Engineer: The target is a bacterial hydrogenase maturation protease, and the site spans several strands and their neighboring loops.

Target sequence: MTSNATPFTVQLRSDGYLVLPVSLAQRFFPADTLLAMPRGNELWLLPTRGPGGGGLLLKQRNPAGDRSVLVREVLHDDGPTGDLPAFWDDERGALRVALVPASSMTTQMTTHSFTDIS

Starting nanobody: QVQLVESGGGLVQTGGSLRLSCAASGRTGSLVLMGWFRQAPGKEREFVSSIILILDEPFYANSVKGRFTISRDNAKNTVYLQMNSLKAEDTAVYYCAAAKIFRMYYYRPKHYDYWGQGTQVTVSS

A model of the two together, with the target as the first chain:
């Protein structure tokens, strides 16, 4: 995990919704759409061009303006939930969410995880 | 709203090479994933390869890994499949496919929104 700043916190709910605080969503996903994909022990979120384009739609979840997006089809069903650390990778243009339980924040990330099943 | 046109199919001998192209037109900015499936006579359409366009991140079926390479030309909305060391088992109609959403089971045809009409690849001894 590489970061130039204090990590953000996002919430992955057990029902498969990822919740982004309003300040984070407005800063990095101003068009309210994103590509979500797993990479190793991380979930990568990349902003896309907005409605009518590709990616998943962020929906407002509360009066404060927090956003949510259903990521169930992007992740294994048995992954961690709850509050997860995230950092913005400016070089890659991605919010990188660590898929580790809060109690296991020292879990190492595996770098060779792309395996296709035919 | 998106059209996919394959080209580059043909007849080739075992051990030979072909390069397939898939040109996308229309509302291509909506696409996040493009790839290739193939269907041999009497068989189900099967996954070959796909690429996440914004990251150039490729995926391959185990049967083609090491022999096939997927790539794209960012300027032309075109995806390529370089097929080397071709075998008789690679004989099939190859279909370009594209999706507006990435799903973990990217190898399932139902997760792709747009399809080309296919190009025949025949590998003979």
């Amino acid at each position: 995990m590489t970061s130039n700043a204090t990590p953000f916190t996002v919430q992955l709910r057990s029902d498969g919704y990822l919740v982004l605080p309003v300040s984070l969503a407005q800063r990095f996903f101003p068009a309210d759409t994103l590509l979500a994909m797993p990479r190793g022990n991380e979930l990568w979120l990349l902003p896309t061009r907005g409605p009518g384009g590709g990616g998943l739609l962020l929906k407002q979840r509360n009066p404060a303006g927090d956003r949510s997006v259903l990521v169930r089809e992007v992740l294994h069903d048995d992954g961690p939930t709850g509050d997860l650390p995230a950092f913005w990778d400016d070089e890659r243009g991605a919010l990188r969410v660590a898929l580790v339980p809060a109690s296991s924040m020292t879990t190492q990330m595996t770098t060779h995880s792309f395996t296709d099943i035919s | 709203q998106v059209q996919l046109v394959e080209s580059g199919g043909g007849l080739v001998q075992t051990g030979g090479s072909l390069r397939l192209s898939c040109a996308a037109s229309g509302r291509t900015g909506s696409l996040v994933l493009m790839g290739w499936f193939r269907q041999a006579p009497g068989k189900e359409r099967e996954f070959v390869s796909s690429i996440i366009l914004i990251l150039d991140e490729p995926f391959y079926a185990n049967s083609v890994k090491g022999r096939f390479t997927i790539s794209r030309d960012n300027a032309k909305n075109t995806v390529y499949l370089q097929m080397n060391s071709l075998k008789a088992e690679d004989t099939a109609v190859y279909y370009c496919a594209a999706a507006k959403i990435f799903r973990m089971y990217y190898y399932r045809p139902k997760h792709y929104d747009y399809w080309g009409q296919g190009t025949q690849v025949t590998v003979s001894s």

Analyst: The structures, and each verdict that binding improves, weakens or holds, are computed rather than measured. Numbering runs sequentially along each chain, without an antibody scheme.

Engineer: Take each variant against the incumbent, the best design so far. What does I54T in the binder's CDR2 do?

Analyst: I54 rests against target L46. The substitution is computed to be unfavorable, and no reliable binding mode emerges. Threonine is probably too small and polar for this hydrophobic spot.

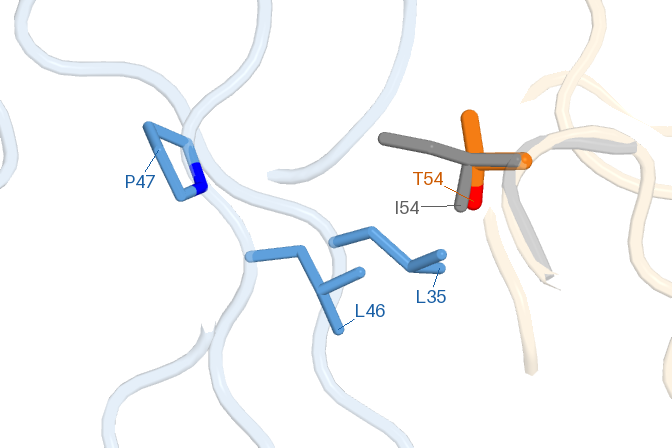
I54T near target L35, L46 and P47, with the old side chain gray, the new one orange and target residues blue. Here and below, any dashes link polar atoms that lie close in one sampled model; a bond that most other predictions lack is treated as absent in the text.

Engineer: And I101A, in CDR3?

Analyst: I101 contacts target L56. This variant is predicted to bind far worse and cannot be placed with confidence. Alanine likely gives up a needed hydrophobic contact.

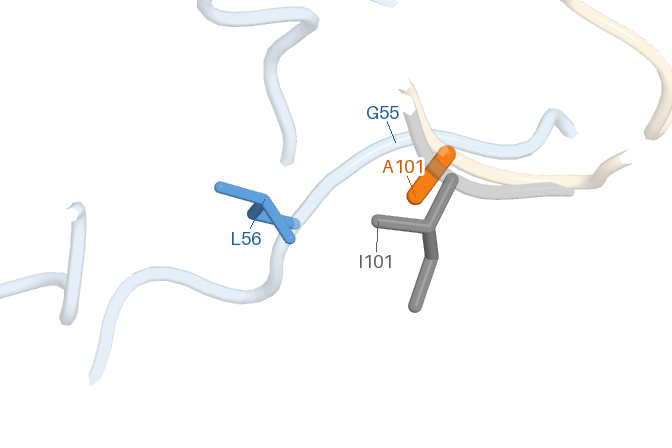
I101A beside target G55 and L56.

Engineer: What about G29E, in CDR1?

Analyst: G29 grazes target R49 and G54. The substitution is computed to be neutral and is not kept. Glutamate also brushes target G52 and G53, but forms no salt bridge with R49.

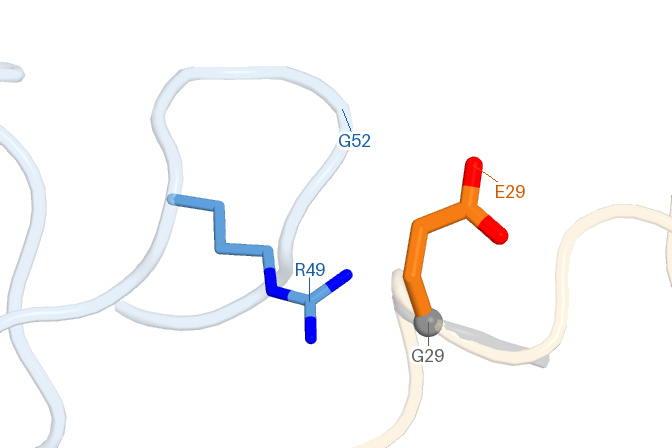
G29E near target R49 and G52.

Engineer: How does Y106A fare?

Analyst: This CDR3 tyrosine has no lasting target contact. The calculation strongly disfavors alanine and gives no dependable complex. Contacts don't explain this, though the ring might support the loop's shape.

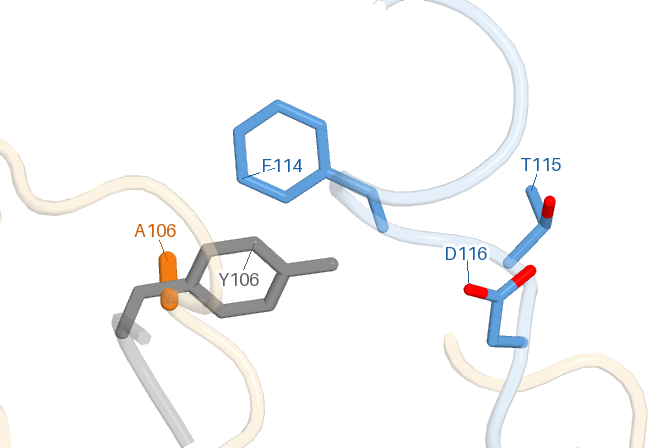
Y106A with target F114, T115 and D116.

Engineer: Suppose L55A comes with M104N.

Analyst: Binder L55 touches target L46. Binder M104 lies along target V74, L75 and H76, with a main-chain hydrogen bond to E73. The pair is predicted to bind far worse, with its placement uncertain. Both substitutions remove hydrophobic surface, and either could be responsible.

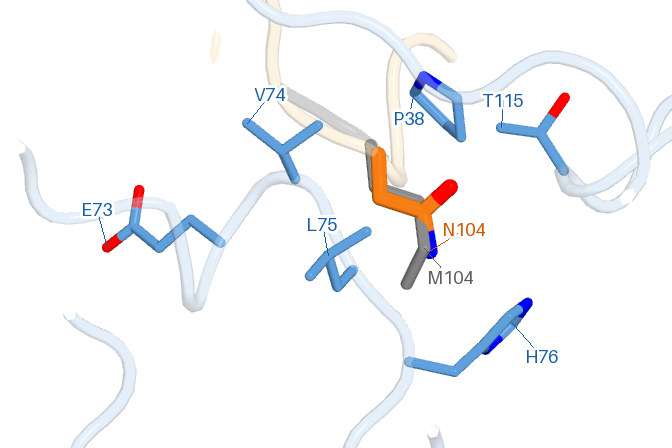
M104N among target E73, V74, L75 and H76.

Engineer: What about M104K alone?

Analyst: It replaces that same methionine along the target's E73 to H76 loop. The calculation favors it, making this the new incumbent. Lysine retains those contacts, leans on E73 and hydrogen-bonds to the backbone of target R72 and L75. Its carbon chain plausibly stands in for methionine while its amine reaches backbone carbonyls.

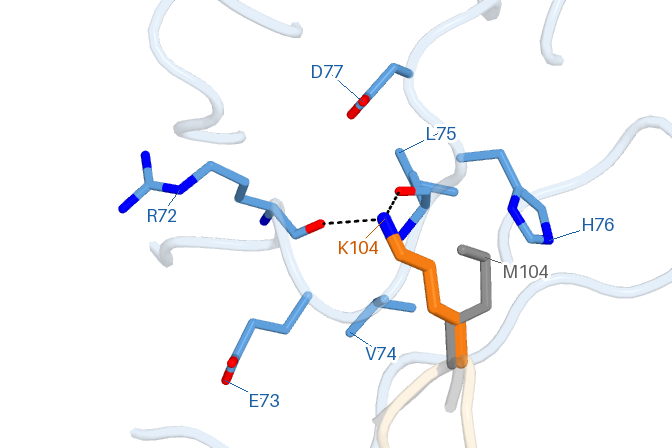
M104K beside the target stretch from R72 to D77.

Engineer: And F59N with K104Y?

Analyst: F59, in CDR2, skims target M37, while K104 makes the bonds just described. Predicted binding is about unchanged, so the incumbent stays. N59 has no persistent contact, and binder L55 gains one with M37. Y104 keeps the E73 backbone bond and meets target P38, V74, L75 and H76. Ring packing may offset the lost lysine bonds, but the second substitution clouds that reading.

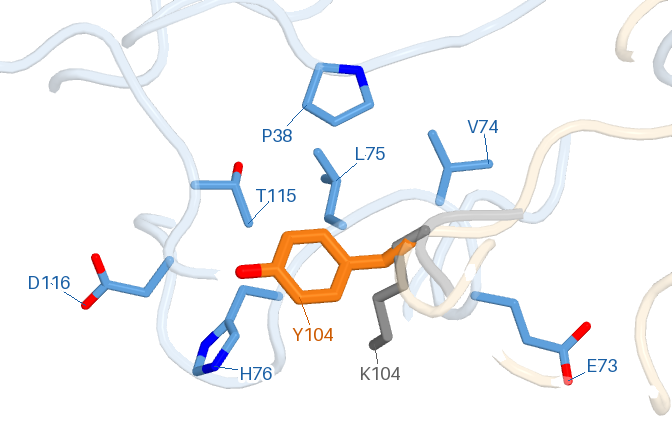
K104Y with target P38 and E73 through H76.

Engineer: What does K104E do?

Analyst: The lysine donates hydrogen bonds to target R72 and L75. Glutamate is computed to be highly unfavorable, leaving no trustworthy pose. Its side chain cannot donate those bonds, and target E73 and D77 may repel it.

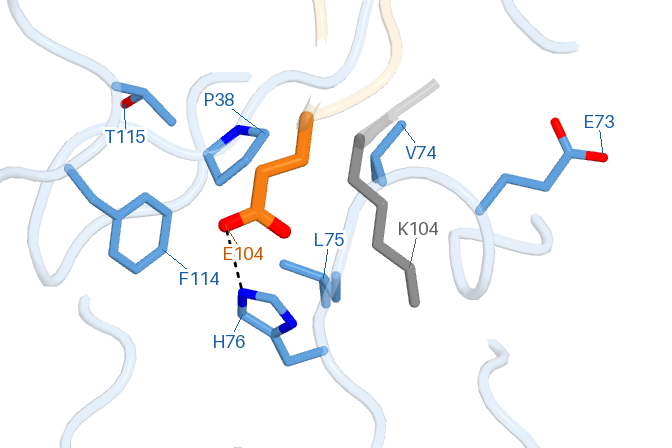
K104E near target E73, V74, L75 and H76.

Engineer: Back in CDR2, how about I54Y?

Analyst: The isoleucine sits on target L46. Tyrosine is predicted to bind better and is carried forward alongside K104. It contacts target L35 and T48 and hydrogen-bonds to the G53 backbone, suggesting that its length lets it span strand and loop.

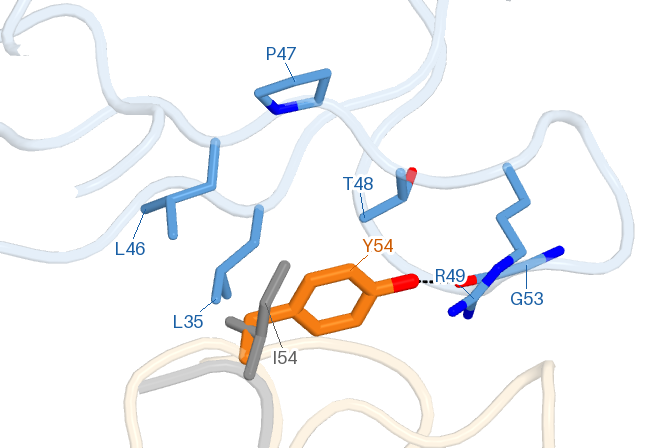
I54Y among target L35, L46, T48 and G53.

Engineer: And V32S together with F59M?

Analyst: V32, in CDR1, nestles against target L35 and G54, while F59 lightly touches M37. The calculation strongly disfavors the pair, and the binding geometry is unresolved. A polar serine may suit L35 poorly, but neither substitution is isolated.

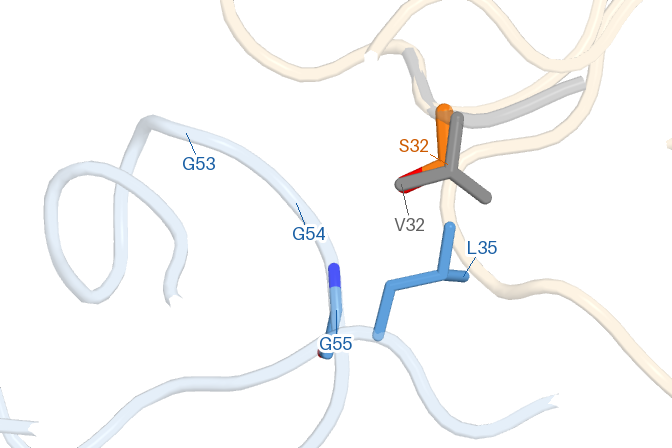
V32S near target L35 and G53 through G55.

Engineer: What happens with Y54F?

Analyst: Y54 touches target L35 and T48 and bonds to G53. Removing its hydroxyl is computed to be unfavorable. Phenylalanine contacts L35, L46 and T48, and binder E57 gains contact with target M37, but the G53 bond disappears. The hydroxyl therefore seems to add something beyond the ring.

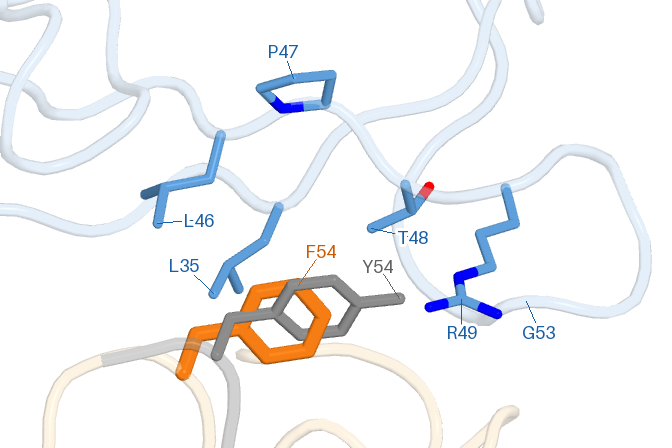
Y54F with target L35, L46, T48 and G53.

Engineer: How about Y54I plus K104F?

Analyst: Both outgoing side chains bond to target backbone, Y54 at G53 and K104 at R72 and L75. This variant is predicted to bind worse. I54 returns to target L46, while F104 keeps the E73 main-chain bond and lies against V74 through H76. Undoing the tyrosine's gain could suffice as an explanation, so phenylalanine's share is unclear.

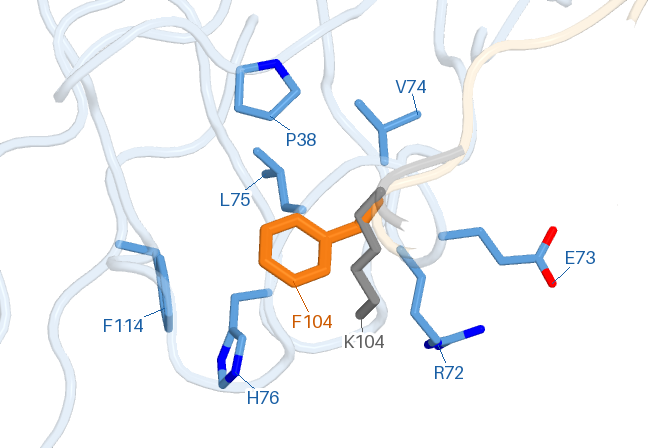
K104F beside target P38 and R72 through H76.

Engineer: And F102T, in CDR3?

Analyst: F102 covers target M37 and P38. Threonine is heavily disfavored by the calculation, with no convincing complex. It probably cannot cover that nonpolar patch.

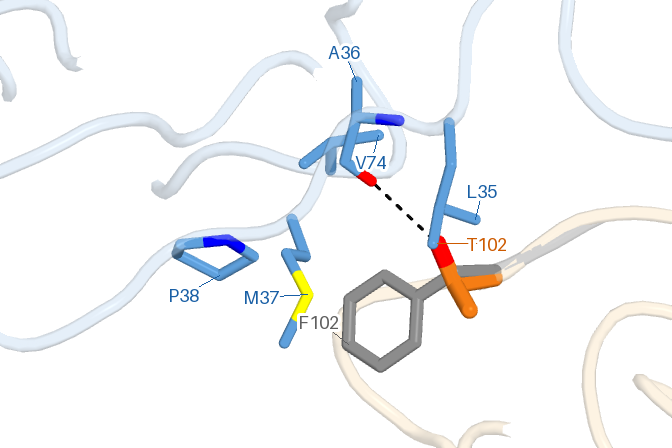
F102T near target L35, M37 and P38.

Engineer: What about S30G with R103W?

Analyst: In the incumbent, S30 shares a backbone hydrogen bond with target G52, and R103 lies against target E73 in a salt bridge. The pair is computed to be very unfavorable, and its contacts are uncertain. Losing the charge pair or loosening CDR1 could each contribute.

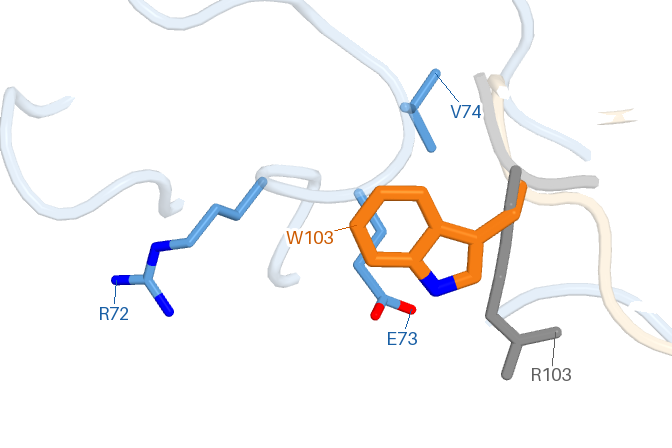
R103W laid onto the earlier design's pose, near target R72, E73 and V74.

Engineer: And R103E with K104I?

Analyst: R103 pairs with target E73, and K104 bonds to the backbone around it. Predicted binding is far worse, with no settled placement. An acid facing E73 and the loss of lysine's amine are plausible causes that cannot be separated here.

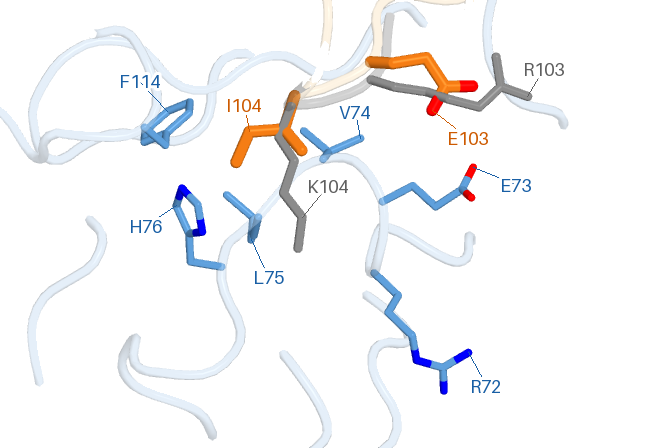
R103E and K104I laid onto the earlier design's pose, beside target R72 through H76.

Engineer: How does F102Q do?

Analyst: This replaces the ring over target M37 and P38. The calculation strongly disfavors it and yields no reliable pose. Glutamine is longer than threonine but also polar, so the patch appears to need hydrophobic bulk.

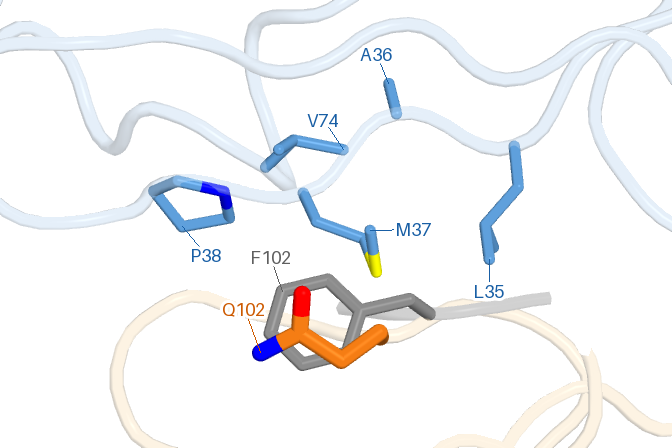
F102Q with target L35, M37 and P38.

Engineer: What about G29F with I52V?

Analyst: G29 now just brushes target G52 through G54, and I52, in CDR2, touches target M37. The pair is computed to be favorable and becomes the incumbent. F29 rests on G52 and G53, while V52 stays on M37. Binder S30, L55 and E57 gain packing against target G53, R39 and M37, respectively. Glycines expose backbone that may suit a flat ring, though neither substitution can take sole credit.

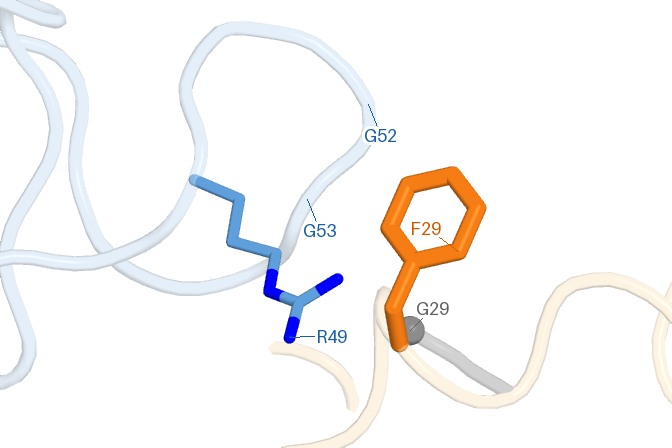
G29F near target R49, G52 and G53.

Engineer: Which design is best overall?

Analyst: The one carrying G29F, I52V, I54Y and M104K, which is predicted to bind far better than the start.

Final sequence: QVQLVESGGGLVQTGGSLRLSCAASGRTFSLVLMGWFRQAPGKEREFVSSIVLYLDEPFYANSVKGRFTISRDNAKNTVYLQMNSLKAEDTAVYYCAAAKIFRKYYYRPKHYDYWGQGTQVTVSS

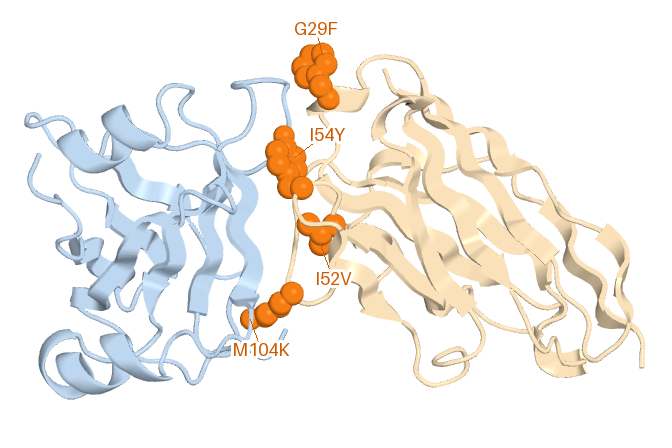
The final complex, with the target pale blue, the binder pale orange and side chains that differ from the start as orange spheres.

Engineer: So what does this target want from a binder?

Analyst: In CDR3, the predictions favor hydrophobic bulk at I101 and F102, facing target L56, M37 and P38. Next come R103, paired with target E73, and K104, which bonds to the loop backbone and, in the final model, forms a salt bridge with target D77. Tyrosine may also serve at 104.

In CDR1 and CDR2, they favor a design with F29 on the target's glycine loop, nonpolar V32, V52 and L55 against its strands, and E57 paired with target R39. Tyrosine is the preferred residue tried at 54, although its G53 bond is not evident in the final model.

They disfavor an acid at 104, polar replacements for F102, threonine at 54, and alanine at 101 or 106, even though Y106 lacks a steady contact. Replacing V32, L55 or R103 also looks risky, but that evidence comes only from paired substitutions.